# Designing a minibinder against YncA

The target is the bacterial L-amino acid N-acyltransferase YncA.

Target sequence: MAPSKTALGIRPASLADLPKVMEIVRHTVVGMQEAGNDQWDSNYPLDDRFLTDIENAALYLAISDSGNTLGFITIDEEQADEYASLSWQLAKPLVMHRVAVHPDAKGQGVASFMEKHAVSIARAKAKDSIRVDTHSTNKPMQSFLEQCGYRKIGEMDYHGKDKPYFCYEKPL

Starting binder: KLTPDETLEKVFPVLDVAAKEIKKKYSDPVEIDKEGRKLLKAARKLFEALGYTPDEIRYMSFAVVKFLLEKLK

The predicted pose of the binder on its target:
């Protein structure tokens, strides 16, 4: 028996979920700032971006068996304009955006669980790859992506940040 | 041109009628949320067509979300 492992579920977010999503964002921004991770701050991502993700049924929540929201991920086909100049190997991507795990839920496989859901959606839609970007200072996300089979394709200047974003591709 | 709040005052009665029709037609929270998202999208398109700034549209959009969440619960 493995009683310490939380059973995980995933579902699309509703409009009513937005306050919980923003609660996770606020905690995540604090942790990022303390760790020198410059990806998220008080100017991005704002609640309006998540509202758009919810409107499009693109935001997913990772949920514990007790109903707690442990993390979220946006999964869609939207690509930053800057992606056009990179040397992607595959042409039919799904894209992951705005991934976060609640600080209190780290170490429980939540990020891996959400990434597997993105893979499932990509396969169901006959996509050949998944694309994602993360800020060069976001070392935990970089390591996570490499562990999941993502390869760094290139870099881009994005969101007006001083340092580049790293762009990754996973063949399916 | 009306202020954001003046426009919301005109939009809310229309949303109230629409929300009542949604709740009359559906009991499944998933379908109710889907219909609420359609109303929000329509309202945001209206605000864009009326020429409000991005900051105004953000303000107005969240006012609509709060209204819809109350009416559709």
């Amino acid at each position: 028996m493995a009683p310490s492992k939380t059973a995980l579920g995933i579902r699309p977010a509703s409009l009513a979920d937005l306050p919980k999503v923003m609660e996770i964002v606020r905690h995540t921004v604090v942790g990022m700032q303390e760790a020198g991770n410059d990806q998220w701050d008080s100017n991005y991502p704002l609640d309006d971006r998540f509202l758009t993700d919810i409107e499009n049924a693109a935001l997913y929540l990772a949920i514990s068996d007790s109903g707690n929201t442990l993390g979220f991920i946006t999964i869609d086909e939207e690509q930053a304009d800057e992606y056009a100049s990179l040397s992607w190997q595959l042409a039919k991507p799904l894209v992951m955006h705005r991934v976060a795990v609640h600080p209190d839920a780290k170490g429980q496989g939540v990020a891996s669980f959400m990434e597997k859901h993105a893979v499932s959606i990509a396969r169901a839609k006959a996509k050949d790859s998944i694309r994602v970007d993360t800020h060069s200072t976001n070392k935990p996300m970089q390591s996570f992506l490499e562990q999941c089979g993502y390869r760094k394709i290139g870099e881009m200047d994005y969101h007006g940040k001083d340092k580049p974003y790293f762009c990754y591709e996973k063949p399916l | 041109k009306l202020t954001p709040d003046e426009t919301l005052e005109k939009v809310f009665p229309v949303l109230d009628v629409a929300a009542k029709e949604i709740k009359k037609k559906y009991s499944d929270p998933v379908e109710i949320d889907k219909e609420g998202r359609k109303l929000l999208k329509a309202a945001r398109k209206l605000f864009e067509a009326l020429g409000y700034t991005p900051d105004e549209i953000r303000y107005m959009s969240f006012a609509v979300v709060k209204f819809l969440l109350e009416k559709l619960k």

Every structure and outcome here is a computer prediction of binding, and none is a measurement.

## Around the target's D47, L51 and E55

Q: The first design makes P54K and F62I in the binder's helix 3. P54 has no lasting contact with the target, while F62 rests against its L18, D47, D48 and L51. What happens?

A: The modelled interface improves, and this design becomes the current lead. I62 keeps only target D47 and L51, K54 makes no lasting contact, and binder R58 now reaches target L46. The smaller isoleucine may fit more easily, or replacing proline may help the helix, but the two effects cannot be separated.

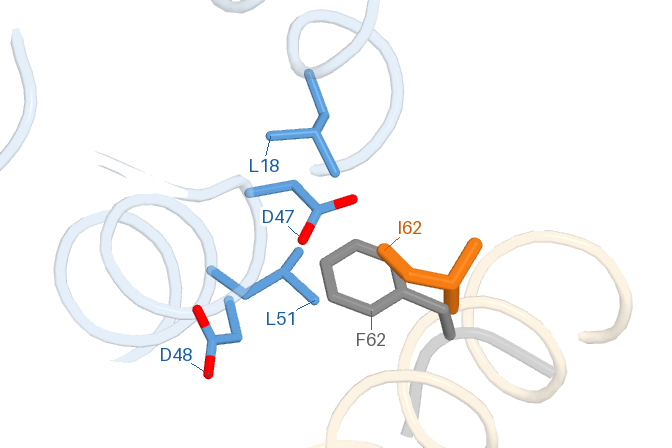
F62I beside target L18, D47, D48 and L51, with the old side chain in gray, the new one in orange and target residues in blue. Each close-up shows one of several predicted models, with close polar atoms joined by dashes; the discussion ignores those that don't recur across predictions.

Q: Binder A19, in helix 1, lies off the interface, and I62 touches target D47 and L51. What do A19V and I62L do together?

A: The modelled interface is essentially unchanged, so the current lead stays. V19 also lies off the interface, and L62 keeps target D47 but loses L51. That contact seems dispensable here.

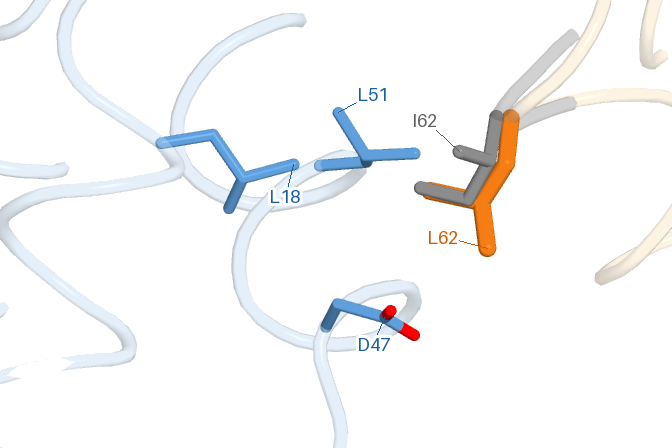
I62L with target L18, D47 and L51.

Q: In binder helix 2, K41 grazes target E55 and N56, while R44 hydrogen-bonds to target T52 and forms a salt bridge with E55. How does a design with K41L and R44Q fare?

A: The modelled interface deteriorates sharply. The binder has no reliable predicted placement, so there are no new contacts to read. Both substitutions remove positive charge beside an acidic residue, a plausible cause.

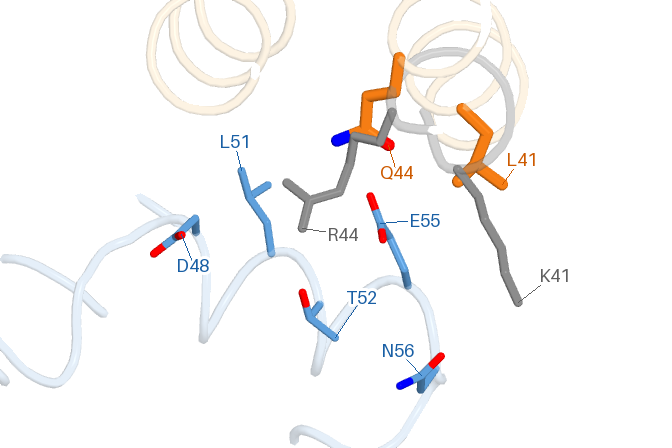
R44Q and K41L with target D48, L51, T52, E55 and N56.

Q: What if I62L is paired with L69M? In the current lead, I62 touches target D47 and L51, and L69, late in helix 3, lies against target L15 and A16.

A: This time the modelled interface deteriorates. L62 again loses target L51, while M69 keeps both of leucine's partners. Since I62L was tolerated earlier, suspicion falls on the more flexible methionine, though the contacts show no clear fault.

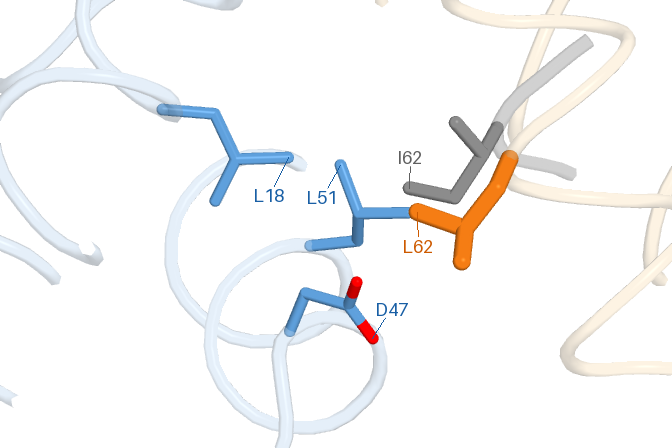
I62L shown near target L18, D47 and L51.

Q: Binder S61, in helix 3, only brushes target L51. What follows from S61R alone?

A: The modelled interface improves greatly, making this the current lead. R61 lies along target L51, hydrogen-bonds to T52 and the backbone of D48, and forms a salt bridge with E55. Binder R44 gives up its own bond to T52. Arginine's length and branched, positive tip probably let it link polar groups that serine cannot reach.

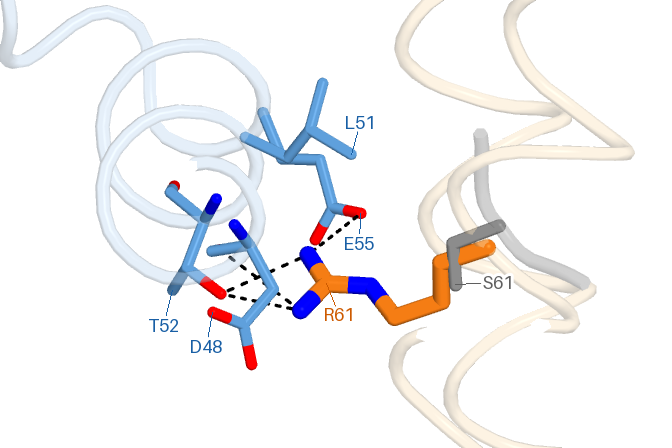
S61R among target D48, L51, T52 and E55.

## Helix 2 beside the target's L15

Q: Binder G36, in helix 2, makes glancing contact with target L15. What is the effect of G36V?

A: The modelled interface deteriorates. V36 still only skims L15. Binder L40 gains that leucine and R37 gains target A57, but R37 loses L15 and binder D33 loses its hydrogen bond to the L15 backbone. A branched side chain may be too bulky here, nudging its neighbours out of place.

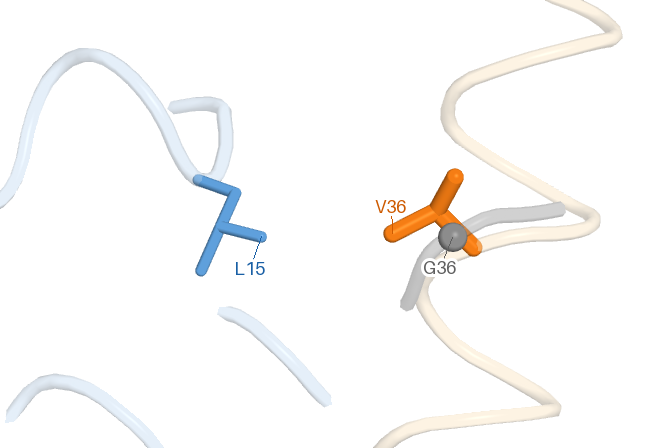
G36V next to target L15.

Q: Binder R37 lies across target L15, I54 and E55. R58, in helix 3, touches target L46 and D48 and forms a salt bridge with D47. What comes of R37W with R58N?

A: There is a large deterioration in the modelled interface. W37 keeps arginine's partners and adds target L51, while N58 hydrogen-bonds to D48 but loses L46 and the salt bridge. Among other shifts, binder R61 loses its bond to the D48 backbone. Extra hydrophobic contact apparently cannot make up for two positive charges lost from an acidic site.

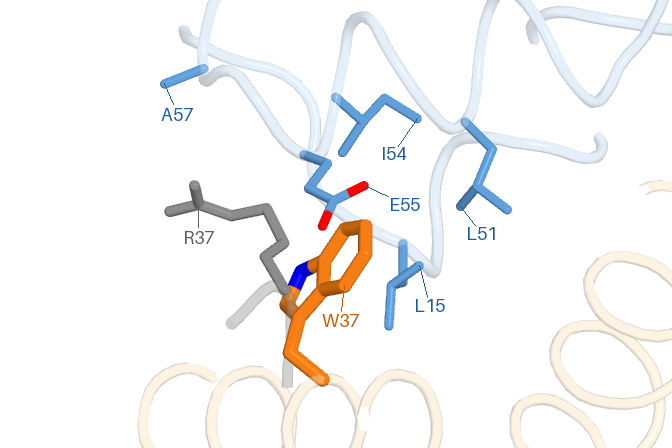
R37W with target L15, L51, I54, E55 and A57.

## Helix 1 and the binder's N-terminus

Q: Binder K24, in helix 1, has no persistent contact with the target. Does reversing its charge with K24E matter?

A: The modelled interface stays about the same, and the substitution is not kept. E24 is also clear of the target, which suggests that charge matters little this far from the site.

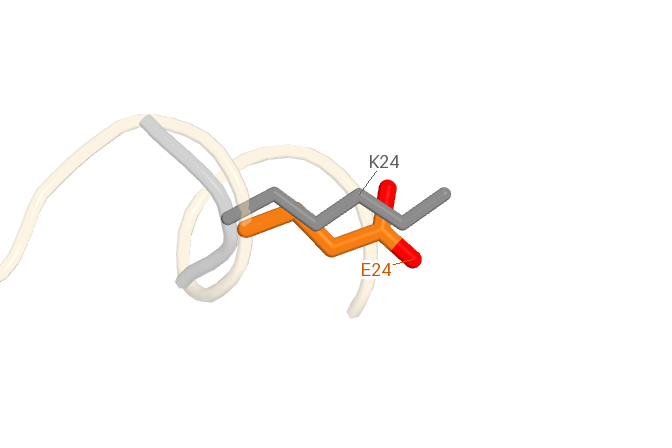
K24E, with no target residue near enough to draw.

Q: K1 and T3 sit in the binder's opening loop, neither in regular contact with the target. What about K1M with T3P?

A: Little changes in the modelled interface, and the current lead stands. Neither new residue engages the target, so any change in the loop's flexibility probably stays local.

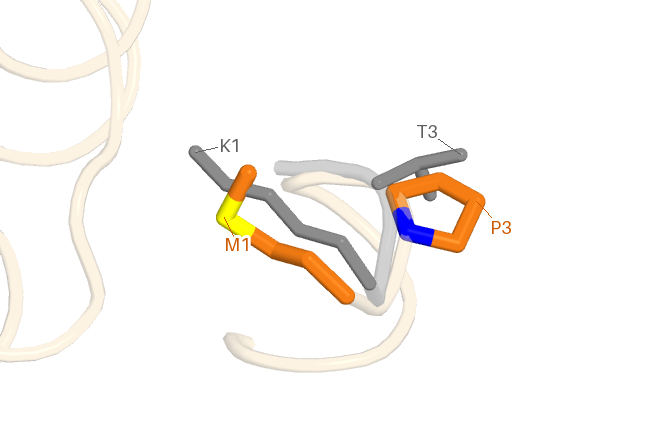
K1M and T3P, with no target residue close enough to show.

## The target's S14, L15 and I54

Q: Binder R37 touches target L15, I54 and E55, and binder L69 touches target L15 and A16. How do R37M and L69Y perform?

A: The modelled interface deteriorates markedly. M37 keeps target L15 and I54 but loses E55, and Y69 keeps only A16. Methionine can mimic arginine's greasy stem but not its charge, and tyrosine may fit poorly beside L15. Either could be responsible.

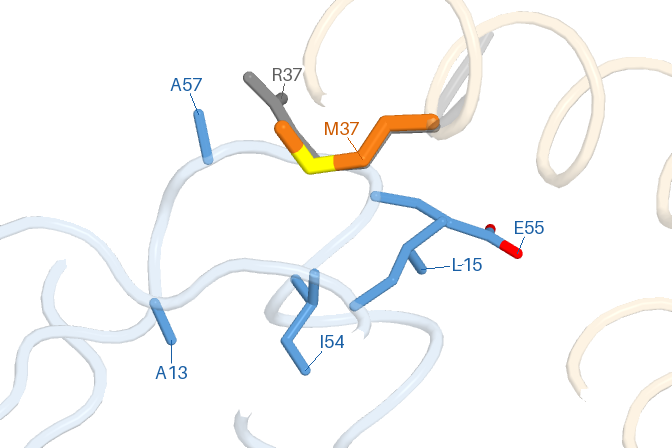
R37M with target A13, L15, I54, E55 and A57.

Q: In helix 2 of the current lead, D33 touches target S14 and hydrogen-bonds to the L15 backbone, while K41 touches target E55 and hydrogen-bonds to N56. What do D33M and K41H bring?

A: They bring a steep deterioration of the modelled interface. M33 stays by S14, but has no oxygen in its side chain to accept the backbone bond. The shorter H41 loses N56 and hardly reaches E55, and binder R37 slips off E55 too. The lost hydrogen bonds are a likely cause.

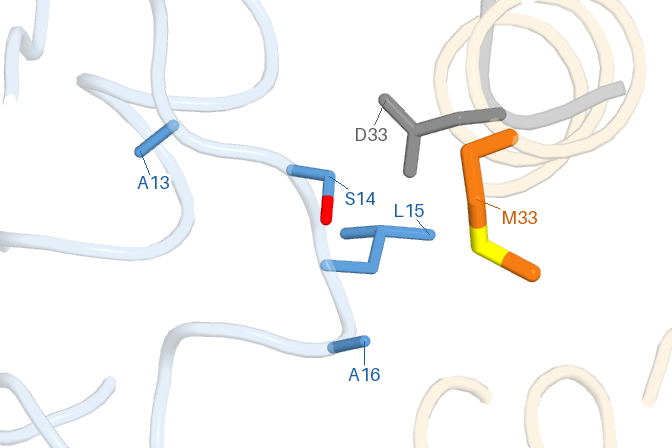
D33M beside target A13, S14, L15 and A16.

Q: Binder G36 grazes target L15, and its neighbour R37 spans target L15, I54 and E55. Where do G36E and R37L lead?

A: The modelled interface deteriorates substantially. E36, L37 and binder L40 all touch L15, but L37 misses E55, L40 leaves target L51, and binder D33 loses both S14 and its backbone bond. That bond also broke with V36, which points to crowding at position 36, although losing the arginine may matter as well.

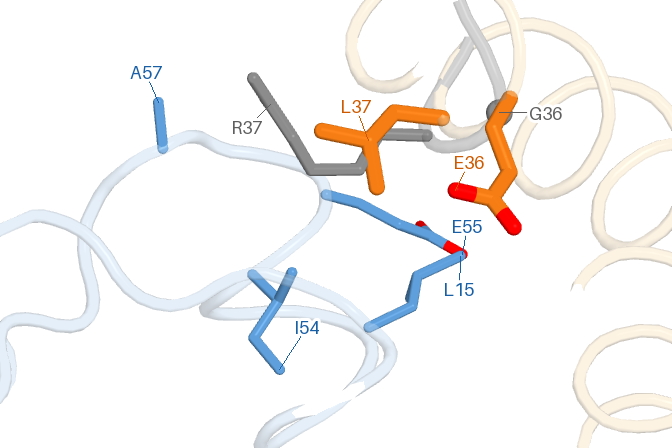
R37L and G36E with target L15, I54, E55 and A57.

## The target's helix from D47 to E55

Q: D33E and R61K both preserve charge. Binder D33 holds target S14 and the L15 backbone, while R61 engages target D48, L51, T52 and E55. What is the result?

A: The modelled interface deteriorates by a wide margin. E33 retains aspartate's contacts, but K61 keeps only the hydrogen bond to T52, and binder L40 loses target L51 and E55. Lysine is the likelier culprit, since its compact tip cannot share out hydrogen bonds as arginine's does, but it is not tested alone.

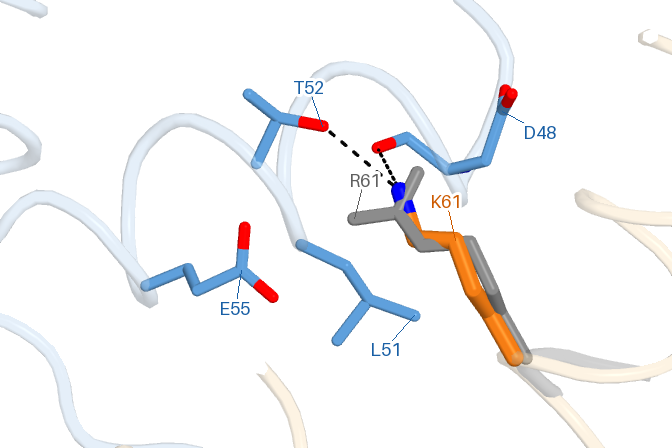
R61K among target D48, L51, T52 and E55.

Q: Binder R58 touches target L46 and D48 and pairs with D47, while R61 touches target L51, bonds to D48 and T52, and pairs with E55. What happens with R58Y and R61E?

A: The modelled interface deteriorates severely, and the binder can no longer be placed with confidence. Both salt-bridging arginines are gone, and a negative charge at position 61 would probably repel target D48 and E55.

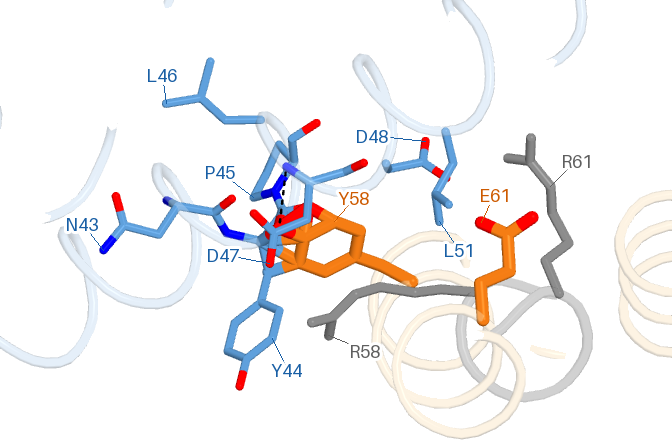
R58Y and R61E with target N43, Y44, P45, L46, D47, D48 and L51.

## Where helices 2 and 3 meet the target's L15 and E55

Q: Binder R44 forms a salt bridge with target E55, and L69 rests on target L15 and A16. How does R44L with L69V compare with the current lead?

A: The modelled interface deteriorates heavily. V69 keeps both partners, but L44 has no lasting target contact. Binder R37 trades E55 for hydrogen bonds to the backbones of target A13 and I54, R58 adds a salt bridge to D48, and L40 loses L51. These new bonds apparently do not compensate for the weaker hold on E55.

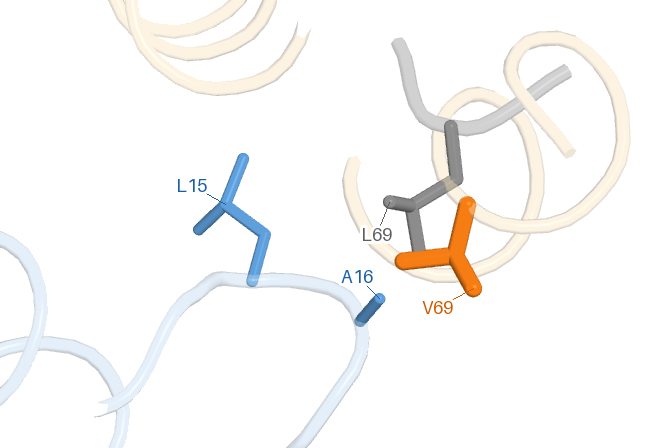
L69V beside target L15 and A16.

Q: Starting again from R44, paired with target E55, and L69, against target L15 and A16, what do R44I and L69A do?

A: The modelled interface deteriorates, though less drastically. I44 falls out of contact, and A69 touches target A16 and P19 instead of L15. Binder R37 and L40 both lose E55, while R61 gains a salt bridge to D48. Losing the R44 salt bridge is again a likely cost, but the contacts do not explain why this pair suffers less.

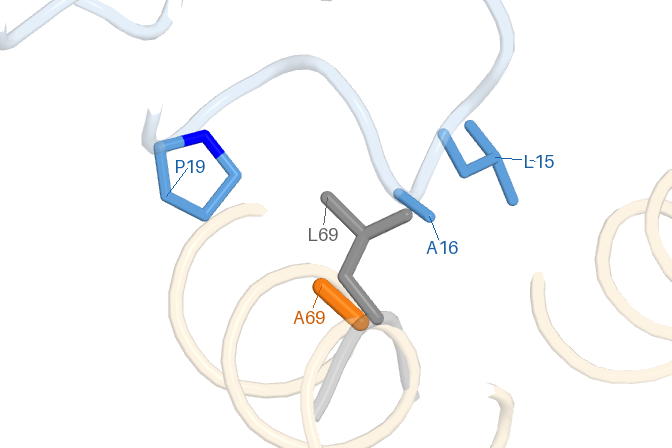
L69A with target L15, A16 and P19, the old binder laid onto the new pose.

Q: Binder G36 skims target L15, and V65, in helix 3, touches target L51. What do G36A and V65Y do together?

A: The modelled interface improves, and this design becomes the current lead. Y65 lies against target L15, L18 and L51 and hydrogen-bonds to the L15 backbone. A36 still only skims L15, while binder L40 gains L15 and R61 loses L51. Tyrosine plausibly suits this patch because its ring covers the leucines while its hydroxyl reaches the backbone, though alanine may contribute by steadying helix 2.

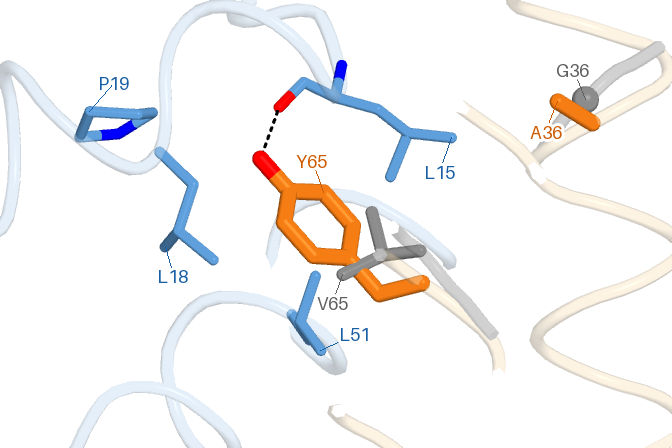
V65Y and G36A with target L15, L18, P19 and L51.

## The complete interface

The best design carries G36A, P54K, S61R, F62I and V65Y. Its modelled interface is confidently predicted and greatly improved over the start.

Final binder: KLTPDETLEKVFPVLDVAAKEIKKKYSDPVEIDKEARKLLKAARKLFEALGYTKDEIRYMRIAVYKFLLEKLK

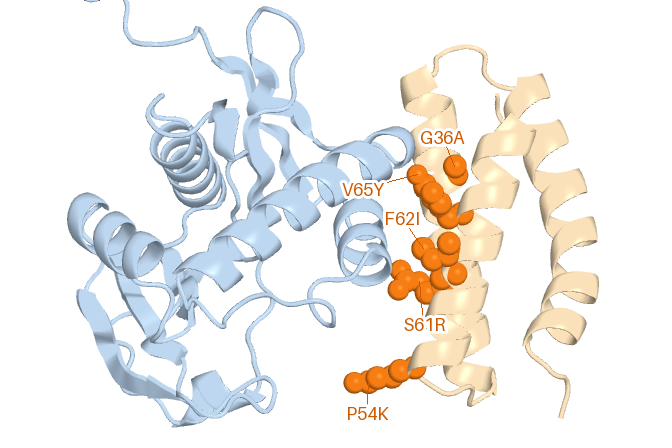
The final complex, with the target in pale blue, the binder in pale orange and the side chains that differ from the start as orange spheres.

## What the target asks of a binder

The predictions favor long, positive side chains along the target's acidic helix. The clearest case is arginine at binder position 61, linking target D48, T52 and E55. Binder R58 pairs with target D47 and D48, R44 pairs with E55, K41 bonds to N56, and R37 spans L15, I54 and E55. Evidence for these others comes only from paired substitutions.

At the target's leucine patch of L15, L18 and L51, the predictions favor hydrophobic cover with a polar anchor. Binder Y65 and L40 provide the cover, while Y65 and D33 hydrogen-bond to the L15 backbone. Position 36 appears to need a small residue, and position 62 accepts isoleucine or leucine. Leucine remains the cautious choice at 69, although it is not among the final design's contacts.

The predictions argue against replacing the interface arginines with neutral or acidic residues, assuming that lysine can stand in at 61, crowding position 36, or giving up the hydrogen bond from 33. The substitutions tried in helix 1 and the opening loop offer no apparent gain.